# Fitting an antibody Fv to a Burkholderia glutaredoxin

This site on a Burkholderia glutaredoxin poses a mixed chemical problem. A loop presents a tryptophan and exposed backbone, while the adjoining helix carries a histidine, a leucine and several carboxylates. A binder has to cover the nonpolar surfaces while replacing the water it strips from the polar ones. Every statement about structure or binding here comes from computation, not experiment.

Target sequence: MSAAARFTLYGRGWCHLCDEMRDALAPVAAECSASVDYVDIDADPALVARYDEDVPVLLLDGVEVCRHRFDEARVRGALARRGA

Starting Fv: VH: QVQLVESGGGVVRPGRSLRLSCAASGFTLSDYYMNWVRQAPGKGLEWVAYIRPRSSNGYYRDSVKGRFTISRDDSKNTLYLQMNSLRTEDTAVYYCARGGSYRIGGRRYLYGMDVWGLGTTVTVSS VL: DIVMTQSPLSLSVTPGEPASISCRSSQSLLASKRINFLDWYLQKPGHSPQLLIYLVSNRASGVPDRFSGSGSGTEYTLKISRVEAEDVGVYYCMQDLMKPFTFGQGTKLEIK

Predicted complex (target, then binder):
Amino acid sequence: MSAAARFTLYGRGWCHLCDEMRDALAPVAAECSASVDYVDIDADPALVARYDEDVPVLLLDGVEVCRHRFDEARVRGALARRGA
Amino acid sequence: QVQLVESGGGVVRPGRSLRLSCAASGFTLSDYYMNWVRQAPGKGLEWVAYIRPRSSNGYYRDSVKGRFTISRDDSKNTLYLQMNSLRTEDTAVYYCARGGSYRIGGRRYLYGMDVWGLGTTVTVSS
Amino acid sequence: DIVMTQSPLSLSVTPGEPASISCRSSQSLLASKRINFLDWYLQKPGHSPQLLIYLVSNRASGVPDRFSGSGSGTEYTLKISRVEAEDVGVYYCMQDLMKPFTFGQGTKLEIK
Repeated sequence: MSAAARFTLYGRGWCHLCDEMRDALAPVAAECSASVDYVDIDADPALVARYDEDVPVLLLDGVEVCRHRFDEARVRGALARRGA
Repeated sequence: QVQLVESGGGVVRPGRSLRLSCAASGFTLSDYYMNWVRQAPGKGLEWVAYIRPRSSNGYYRDSVKGRFTISRDDSKNTLYLQMNSLRTEDTAVYYCARGGSYRIGGRRYLYGMDVWGLGTTVTVSS
Repeated sequence: DIVMTQSPLSLSVTPGEPASISCRSSQSLLASKRINFLDWYLQKPGHSPQLLIYLVSNRASGVPDRFSGSGSGTEYTLKISRVEAEDVGVYYCMQDLMKPFTFGQGTKLEIK
């Protein structure tokens, strides 16, 4: 049995696009019982150095799927490839 | 009554430093996103930086990153802007401003700047 | 950076007449379902800016009901139904959808 799908969403405070992506991801992740780790980059200077103004950045199992705005087609495509 | 009062502006040569202060009254400063916004003579408004509630981490516009540091002293309910390596283009009136928030559907959204200070003038000239 | 463009940059209005100020963003300010992250500020002569309208259409505390805002996506409008002498100043739109937060160039309103 492979582990359940795991999303990582890099975001920060005062970021409405981060909030939008989090909200858009929630029902998709719930459909497949995927976990969602929301990571506030401002808690870690290395994450700030890497992502800074690029947030939100969405990863599935450590691989970037989309950034800035939720791309449902890409997310669902990535989930489908995982299940195959 | 909520109020913000800036101080510490002045006239300095390029390359020098200044520290601006913003004293808050009528609310707990560390509960809010706090901003600095500047206005060059005869020009419009330009956002400079904010600091997060209960955190030392600030976020800055590119033109001041590495030169300016936003901070606060919770015991004095005072916001600061340390400005190093000042340039002539930093000449402006500097305002501190409190970030607003609004609840929709049980979710909190940050919006705009609902309380502004009086401003303090920084002039950088040779 | 999201560019905010105001039109007109200056207007002169007879007291009692309406005024309208447009603000256009270089990309949509819509997020979080149906929320557009656009605010309006007024800077009266010799004063600091004050929040006038938040989230497109909500008047800040103490703002008269002759001020109204509308719009969505990339186009927004501030209207004053009957301009009064106390309304003179410079009006700014601002977005806080993406960092850096950006203001329009300002619209100076004067009385004829």

Numbering is sequential along each chain, with no antibody scheme applied. Each mutant is made from and compared with the parent sequence, the best design so far.

## Around the target's Trp14 and His16

The first mutant pairs heavy-chain G99L in CDR-H3 with light-chain F37M in CDR-L1 and is predicted to bind more weakly. In the parent sequence, heavy-chain Gly99 grazes target Trp14 and light-chain Phe37 rests against target His16. Leucine may crowd the former, and methionine offers the latter no flat ring, but the mutant has no reliable pose and the effects cannot be separated.

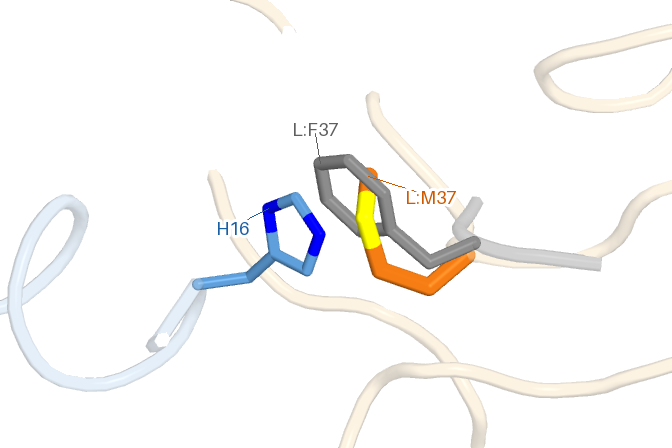
Light-chain F37M is shown near target His16, with the old side chain gray, the new one orange and the target blue. Throughout, dashed lines are the polar contacts of just the one model drawn; the discussion ignores those that don't recur across predictions.

Heavy-chain L110I, alone in CDR-H3, is predicted to be deleterious. The original leucine lies against target Trp14 while its backbone hydrogen-bonds to target His16; with isoleucine, the placement of the Fv becomes uncertain. As these side chains are isomers, the likely issue is shape, with branching next to the backbone fitting less well.

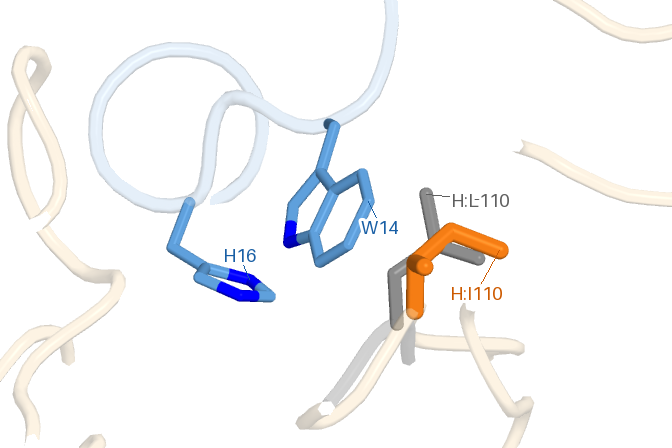
Heavy-chain L110I is shown with target Trp14 and His16.

Combining heavy-chain L110I with light-chain L97K in CDR-L3 also gives weaker predicted binding. Light-chain Leu97 normally meets target Leu17, a nonpolar partner poorly suited to a charge. No dependable pose emerges, and since L110I is unfavorable alone, the lysine's own cost is unknown.

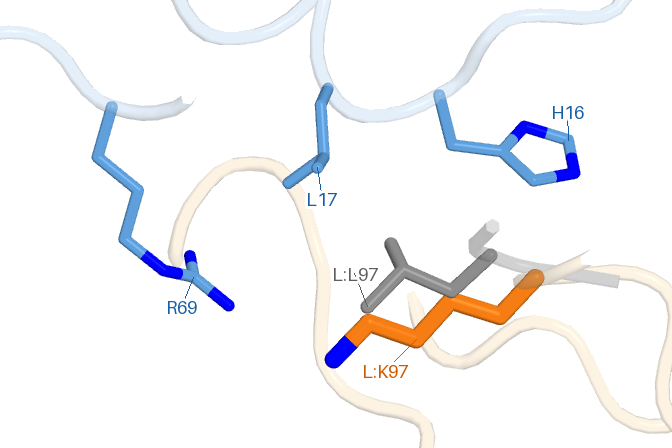
Light-chain L97K appears with target His16, Leu17 and Arg69.

A mutant carrying light-chain A31R in CDR-L1 and F101W in CDR-L3 is predicted to bind more weakly. The alanine sits against target His16 and Glu20, and the phenylalanine against target Trp14. Both replacements add bulk and may overfill these spaces, though the modelled complex is too uncertain to show it.

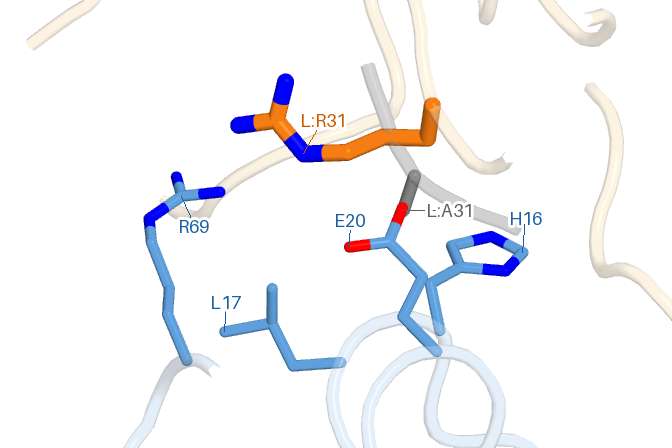
Light-chain A31R is drawn with target His16, Leu17, Glu20 and Arg69.

## The target helix and the loops facing it

Light-chain K33S and F37Y, both in CDR-L1, are together predicted to be beneficial and enter the parent sequence. The lysine had no stable partner, whereas the serine hydrogen-bonds to target Glu20 through backbone and side chain. The tyrosine keeps a ring against target His16 and also bonds to Glu20. Neutral donors plausibly suit this carboxylate, although neither edit is tested alone.

Elsewhere, light-chain Ser32 gains a hydrogen bond to target Glu20, heavy-chain Tyr109 gains one to target Asp23, and light-chain Asp96 settles against target His16. Heavy-chain Lys65 loses its salt bridge to target Asp52, heavy-chain Leu110 its backbone bond to target His16, and light-chain Met98 its contact with target Leu17.

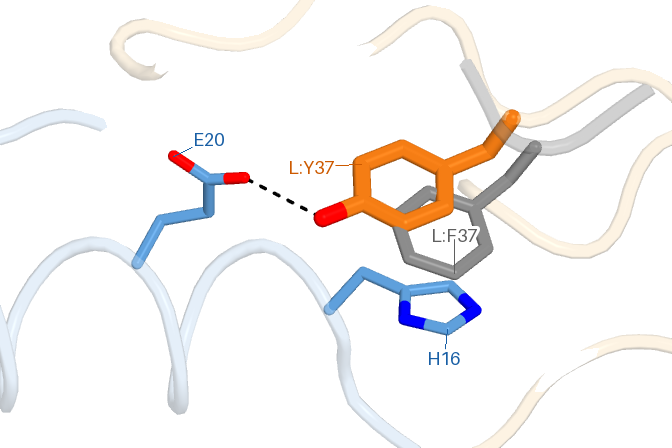
Light-chain F37Y is shown with target His16 and Glu20.

With heavy-chain L110Y, the Fv is predicted to bind more weakly. Tyrosine still covers target Trp14 and restores the backbone bond to target His16. Despite some other gains, heavy-chain Tyr50 and light-chain Lys99 lose hydrogen bonds to the target Gly13 backbone, and heavy-chain Tyr109 loses its bond to target Asp23. The larger ring may shift its neighbors, again suggesting a space shaped for leucine.

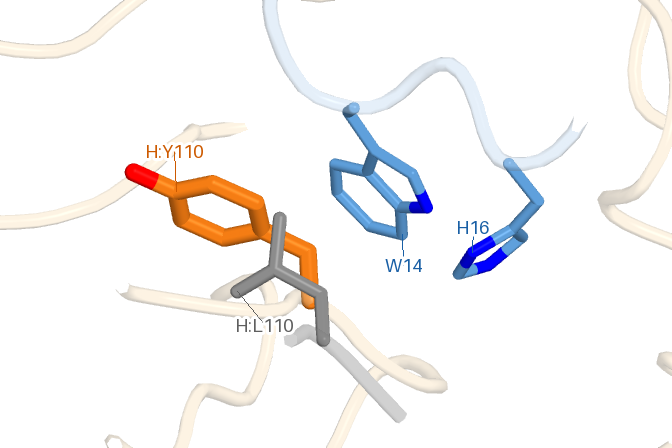
Heavy-chain L110Y appears with target Trp14 and His16.

Light-chain L30Y in CDR-L1 is predicted to be neutral and is not kept. Either residue hydrogen-bonds to target Arg69 through its own backbone, which probably explains why the side chain matters little.

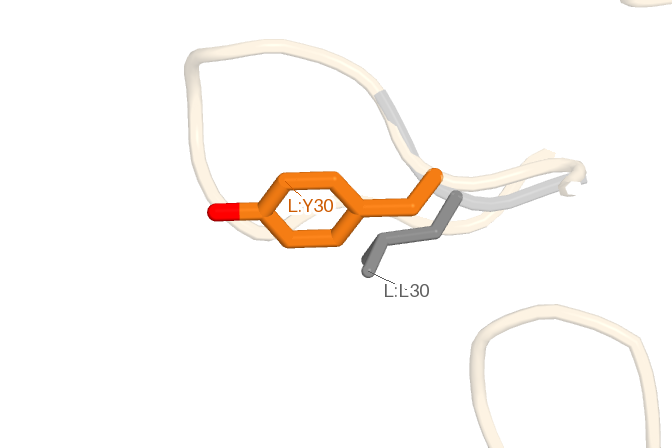
Light-chain L30Y is shown with no target residue close enough to draw.

## The tryptophan loop and neighboring helix

Heavy-chain L110R with light-chain D96R in CDR-L3 is predicted to be strongly deleterious. The leucine supplies packing for target Trp14, while the aspartate hydrogen-bonds to target Trp14 and His16. Arginine is long and positive and cannot replace a carboxylate as an acceptor. Either edit could account for the lack of a credible pose.

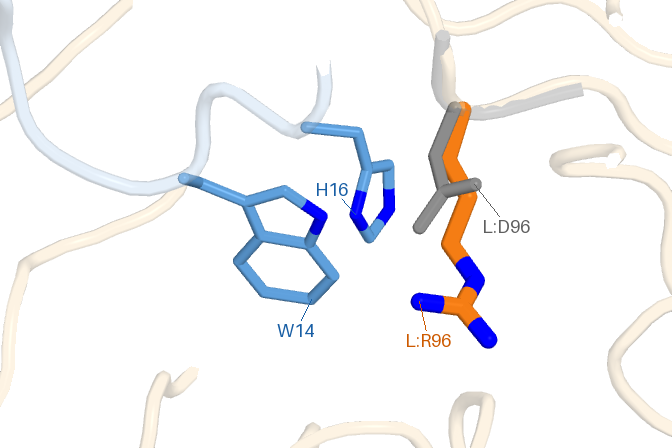
Light-chain D96R is laid onto the parent sequence's pose beside target Trp14 and His16.

Much weaker binding is predicted for heavy-chain Y33V in CDR-H1 combined with light-chain S33N. The tyrosine covers target Gly13 and Trp14 and bonds to the Trp14 backbone, jobs for which valine lacks the reach and the hydroxyl. Asparagine may also disturb the serine's geometry at target Glu20, but the mutant cannot be placed reliably.

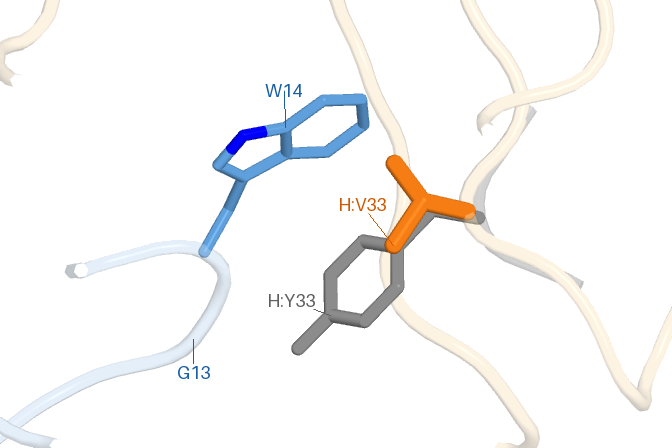
Heavy-chain Y33V is overlaid on the parent sequence's pose with target Gly13 and Trp14.

The mutant with heavy-chain Y33N and light-chain K99L in CDR-L3 is predicted to bind far more weakly. It gives up the same tyrosine, plus a lysine that lies along target Trp14 and donates hydrogen bonds to the Gly13 and Trp14 backbone. Leucine's side chain has no donor. The unsettled pose may reflect a lost grip on this loop from both chains.

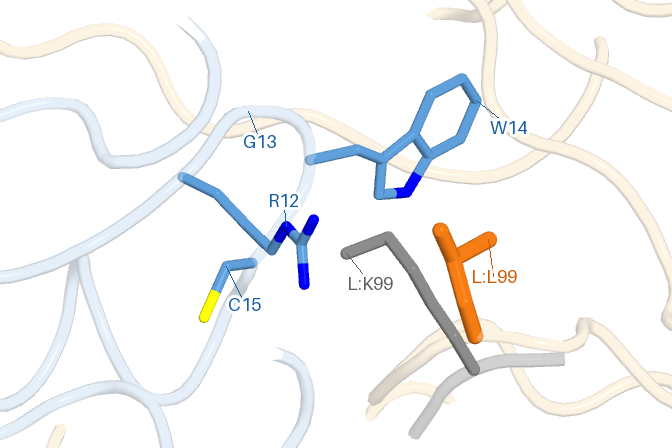
Light-chain K99L is laid onto the parent sequence's pose with target Arg12, Gly13, Trp14 and Cys15.

## The acidic helix face and CDR-L1

Heavy-chain Y109R in CDR-H3 plus light-chain S33I is predicted to be neutral, so the parent sequence stays. Arginine trades the tyrosine's hydrogen bond and packing at target Asp23 for a salt bridge, and leans on target Asp19. Isoleucine drops the serine's bonds to target Glu20. A gain may be offsetting a loss, or both effects may be small.

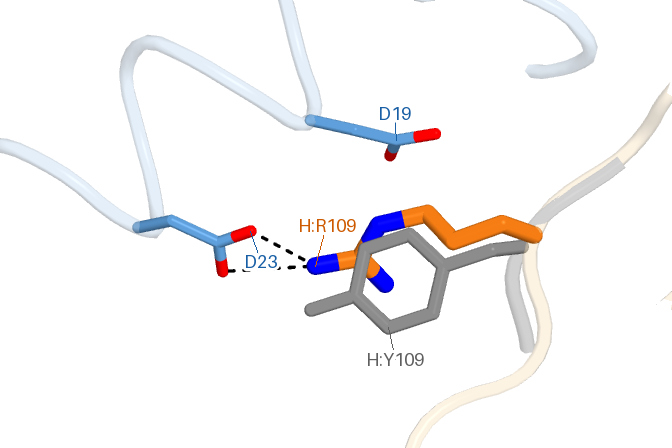
Heavy-chain Y109R is drawn with target Asp19 and Asp23.

Light-chain A31L and D96R together are predicted to weaken binding greatly. Leucine adds bulk where alanine meets target Glu20, and arginine again removes the acceptor for target Trp14 and His16. No trustworthy pose results. Both D96R mutants fare badly, which casts suspicion on that edit without isolating it.

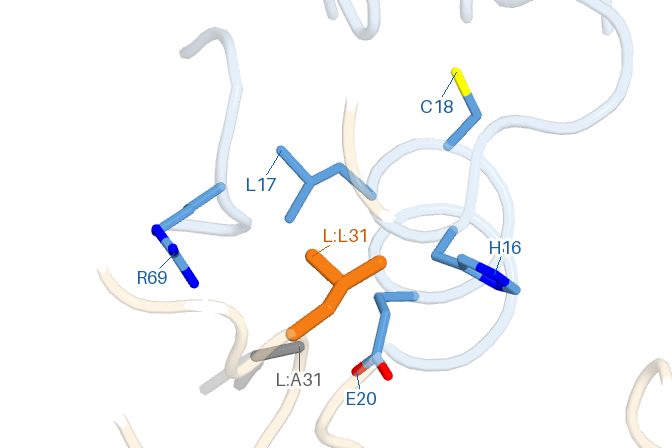
Light-chain A31L is overlaid on the parent sequence's pose with target His16, Leu17, Cys18, Glu20 and Arg69.

The light-chain R34G mutant, edited in CDR-L1, is predicted to bind more tightly and becomes the parent sequence. Neither residue makes lasting contact with the target. Farther away, heavy-chain Tyr59 gains a hydrogen bond to target Glu53, and light-chain Lys99 loses its packing against target Trp14. These contacts do not clearly explain the result; glycine may let the loop relax.

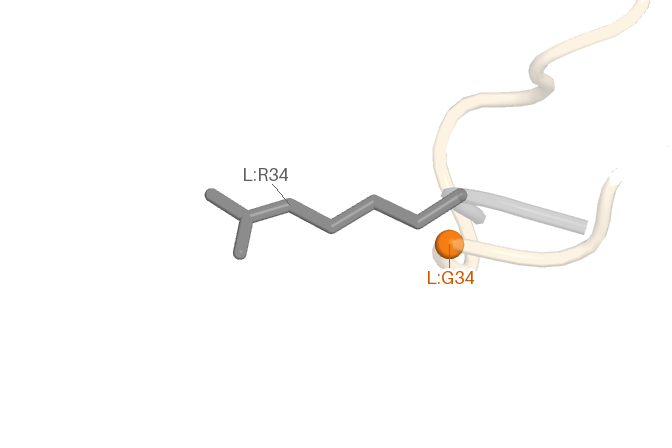
Light-chain R34G is shown without target residues, as none is near enough.

Light-chain S33I with Y37F is predicted to be highly deleterious. Both edits remove hydroxyls that bond to target Glu20, and the complex no longer has a well-defined pose. S33I is tolerated earlier beside light-chain Tyr37, so losing the donors together may be the problem, although that mutant also differs elsewhere.

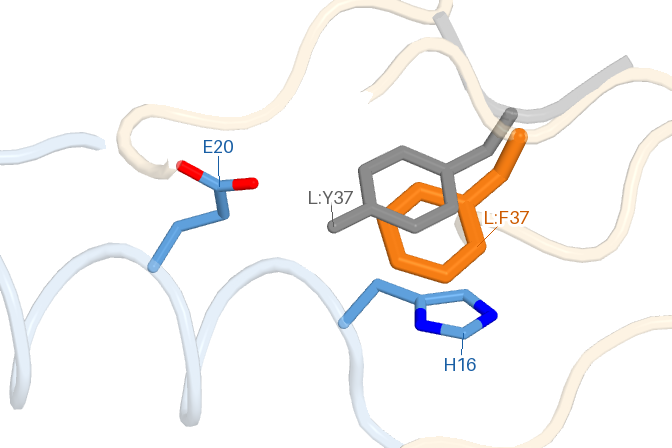
Light-chain Y37F is laid onto the parent sequence's pose with target His16 and Glu20.

Light-chain A31G with S32H in CDR-L1 is predicted to be beneficial, and both edits are kept. Where alanine pressed against target Glu20, glycine only brushes it and target Arg69. Histidine replaces the serine's side-chain bond to Glu20 with a backbone bond and reaches target Ala24. The loop may lie better along the helix, though the credit belongs to the pair.

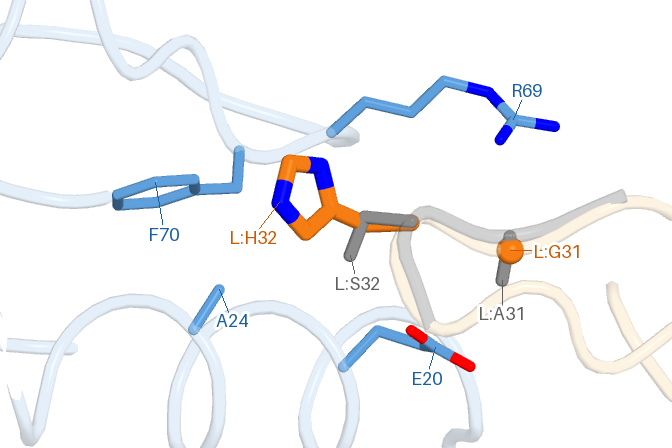
Light-chain S32H and A31G appear with target Glu20, Ala24, Arg69 and Phe70.

## The whole interface

The best design carries light-chain A31G, S32H, K33S, R34G and F37Y, all in CDR-L1. It is predicted to bind far more tightly than the starting Fv, and its interface is modelled with confidence.

Final Fv: VH: QVQLVESGGGVVRPGRSLRLSCAASGFTLSDYYMNWVRQAPGKGLEWVAYIRPRSSNGYYRDSVKGRFTISRDDSKNTLYLQMNSLRTEDTAVYYCARGGSYRIGGRRYLYGMDVWGLGTTVTVSS VL: DIVMTQSPLSLSVTPGEPASISCRSSQSLLGHSGINYLDWYLQKPGHSPQLLIYLVSNRASGVPDRFSGSGSGTEYTLKISRVEAEDVGVYYCMQDLMKPFTFGQGTKLEIK

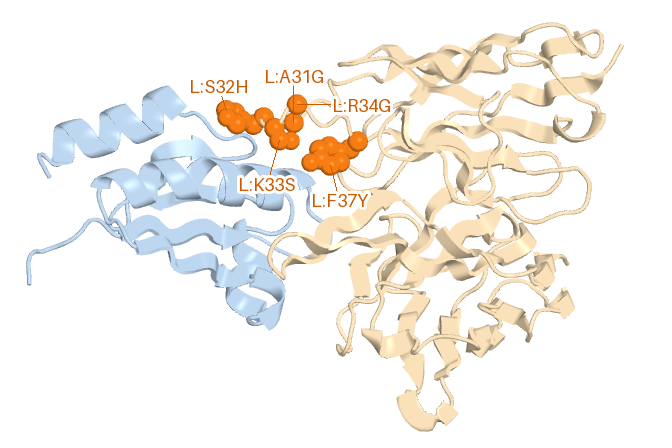
The final complex is shown with the target pale blue, the binder pale orange and the side chains that differ from the start as orange spheres.

The predictions favor preserving the enclosure of target Trp14: aromatic rings at heavy-chain Tyr33 and Tyr50 and light-chain Phe101, and leucine at heavy-chain position 110. They also favor retaining light-chain Asp96 as an acceptor for target Trp14 and His16, light-chain Lys99 as a donor to the loop backbone, and light-chain Leu97 against target Leu17. Salt bridges from heavy-chain Arg52 to target Asp40 and Asp42, and from heavy-chain Arg107 to target Asp19 and Asp23, flank this core but are untested.

At target Glu20, the predictions favor hydroxyls at light-chain positions 33 and 37, supported by backbone donors in a loop with glycines at 31 and 34 and histidine at 32. They disfavor reshaping heavy-chain Leu110 and, on the evidence of paired edits, enlarging light-chain position 31, placing arginine beside target Trp14, or stripping Glu20 of its hydroxyl partners.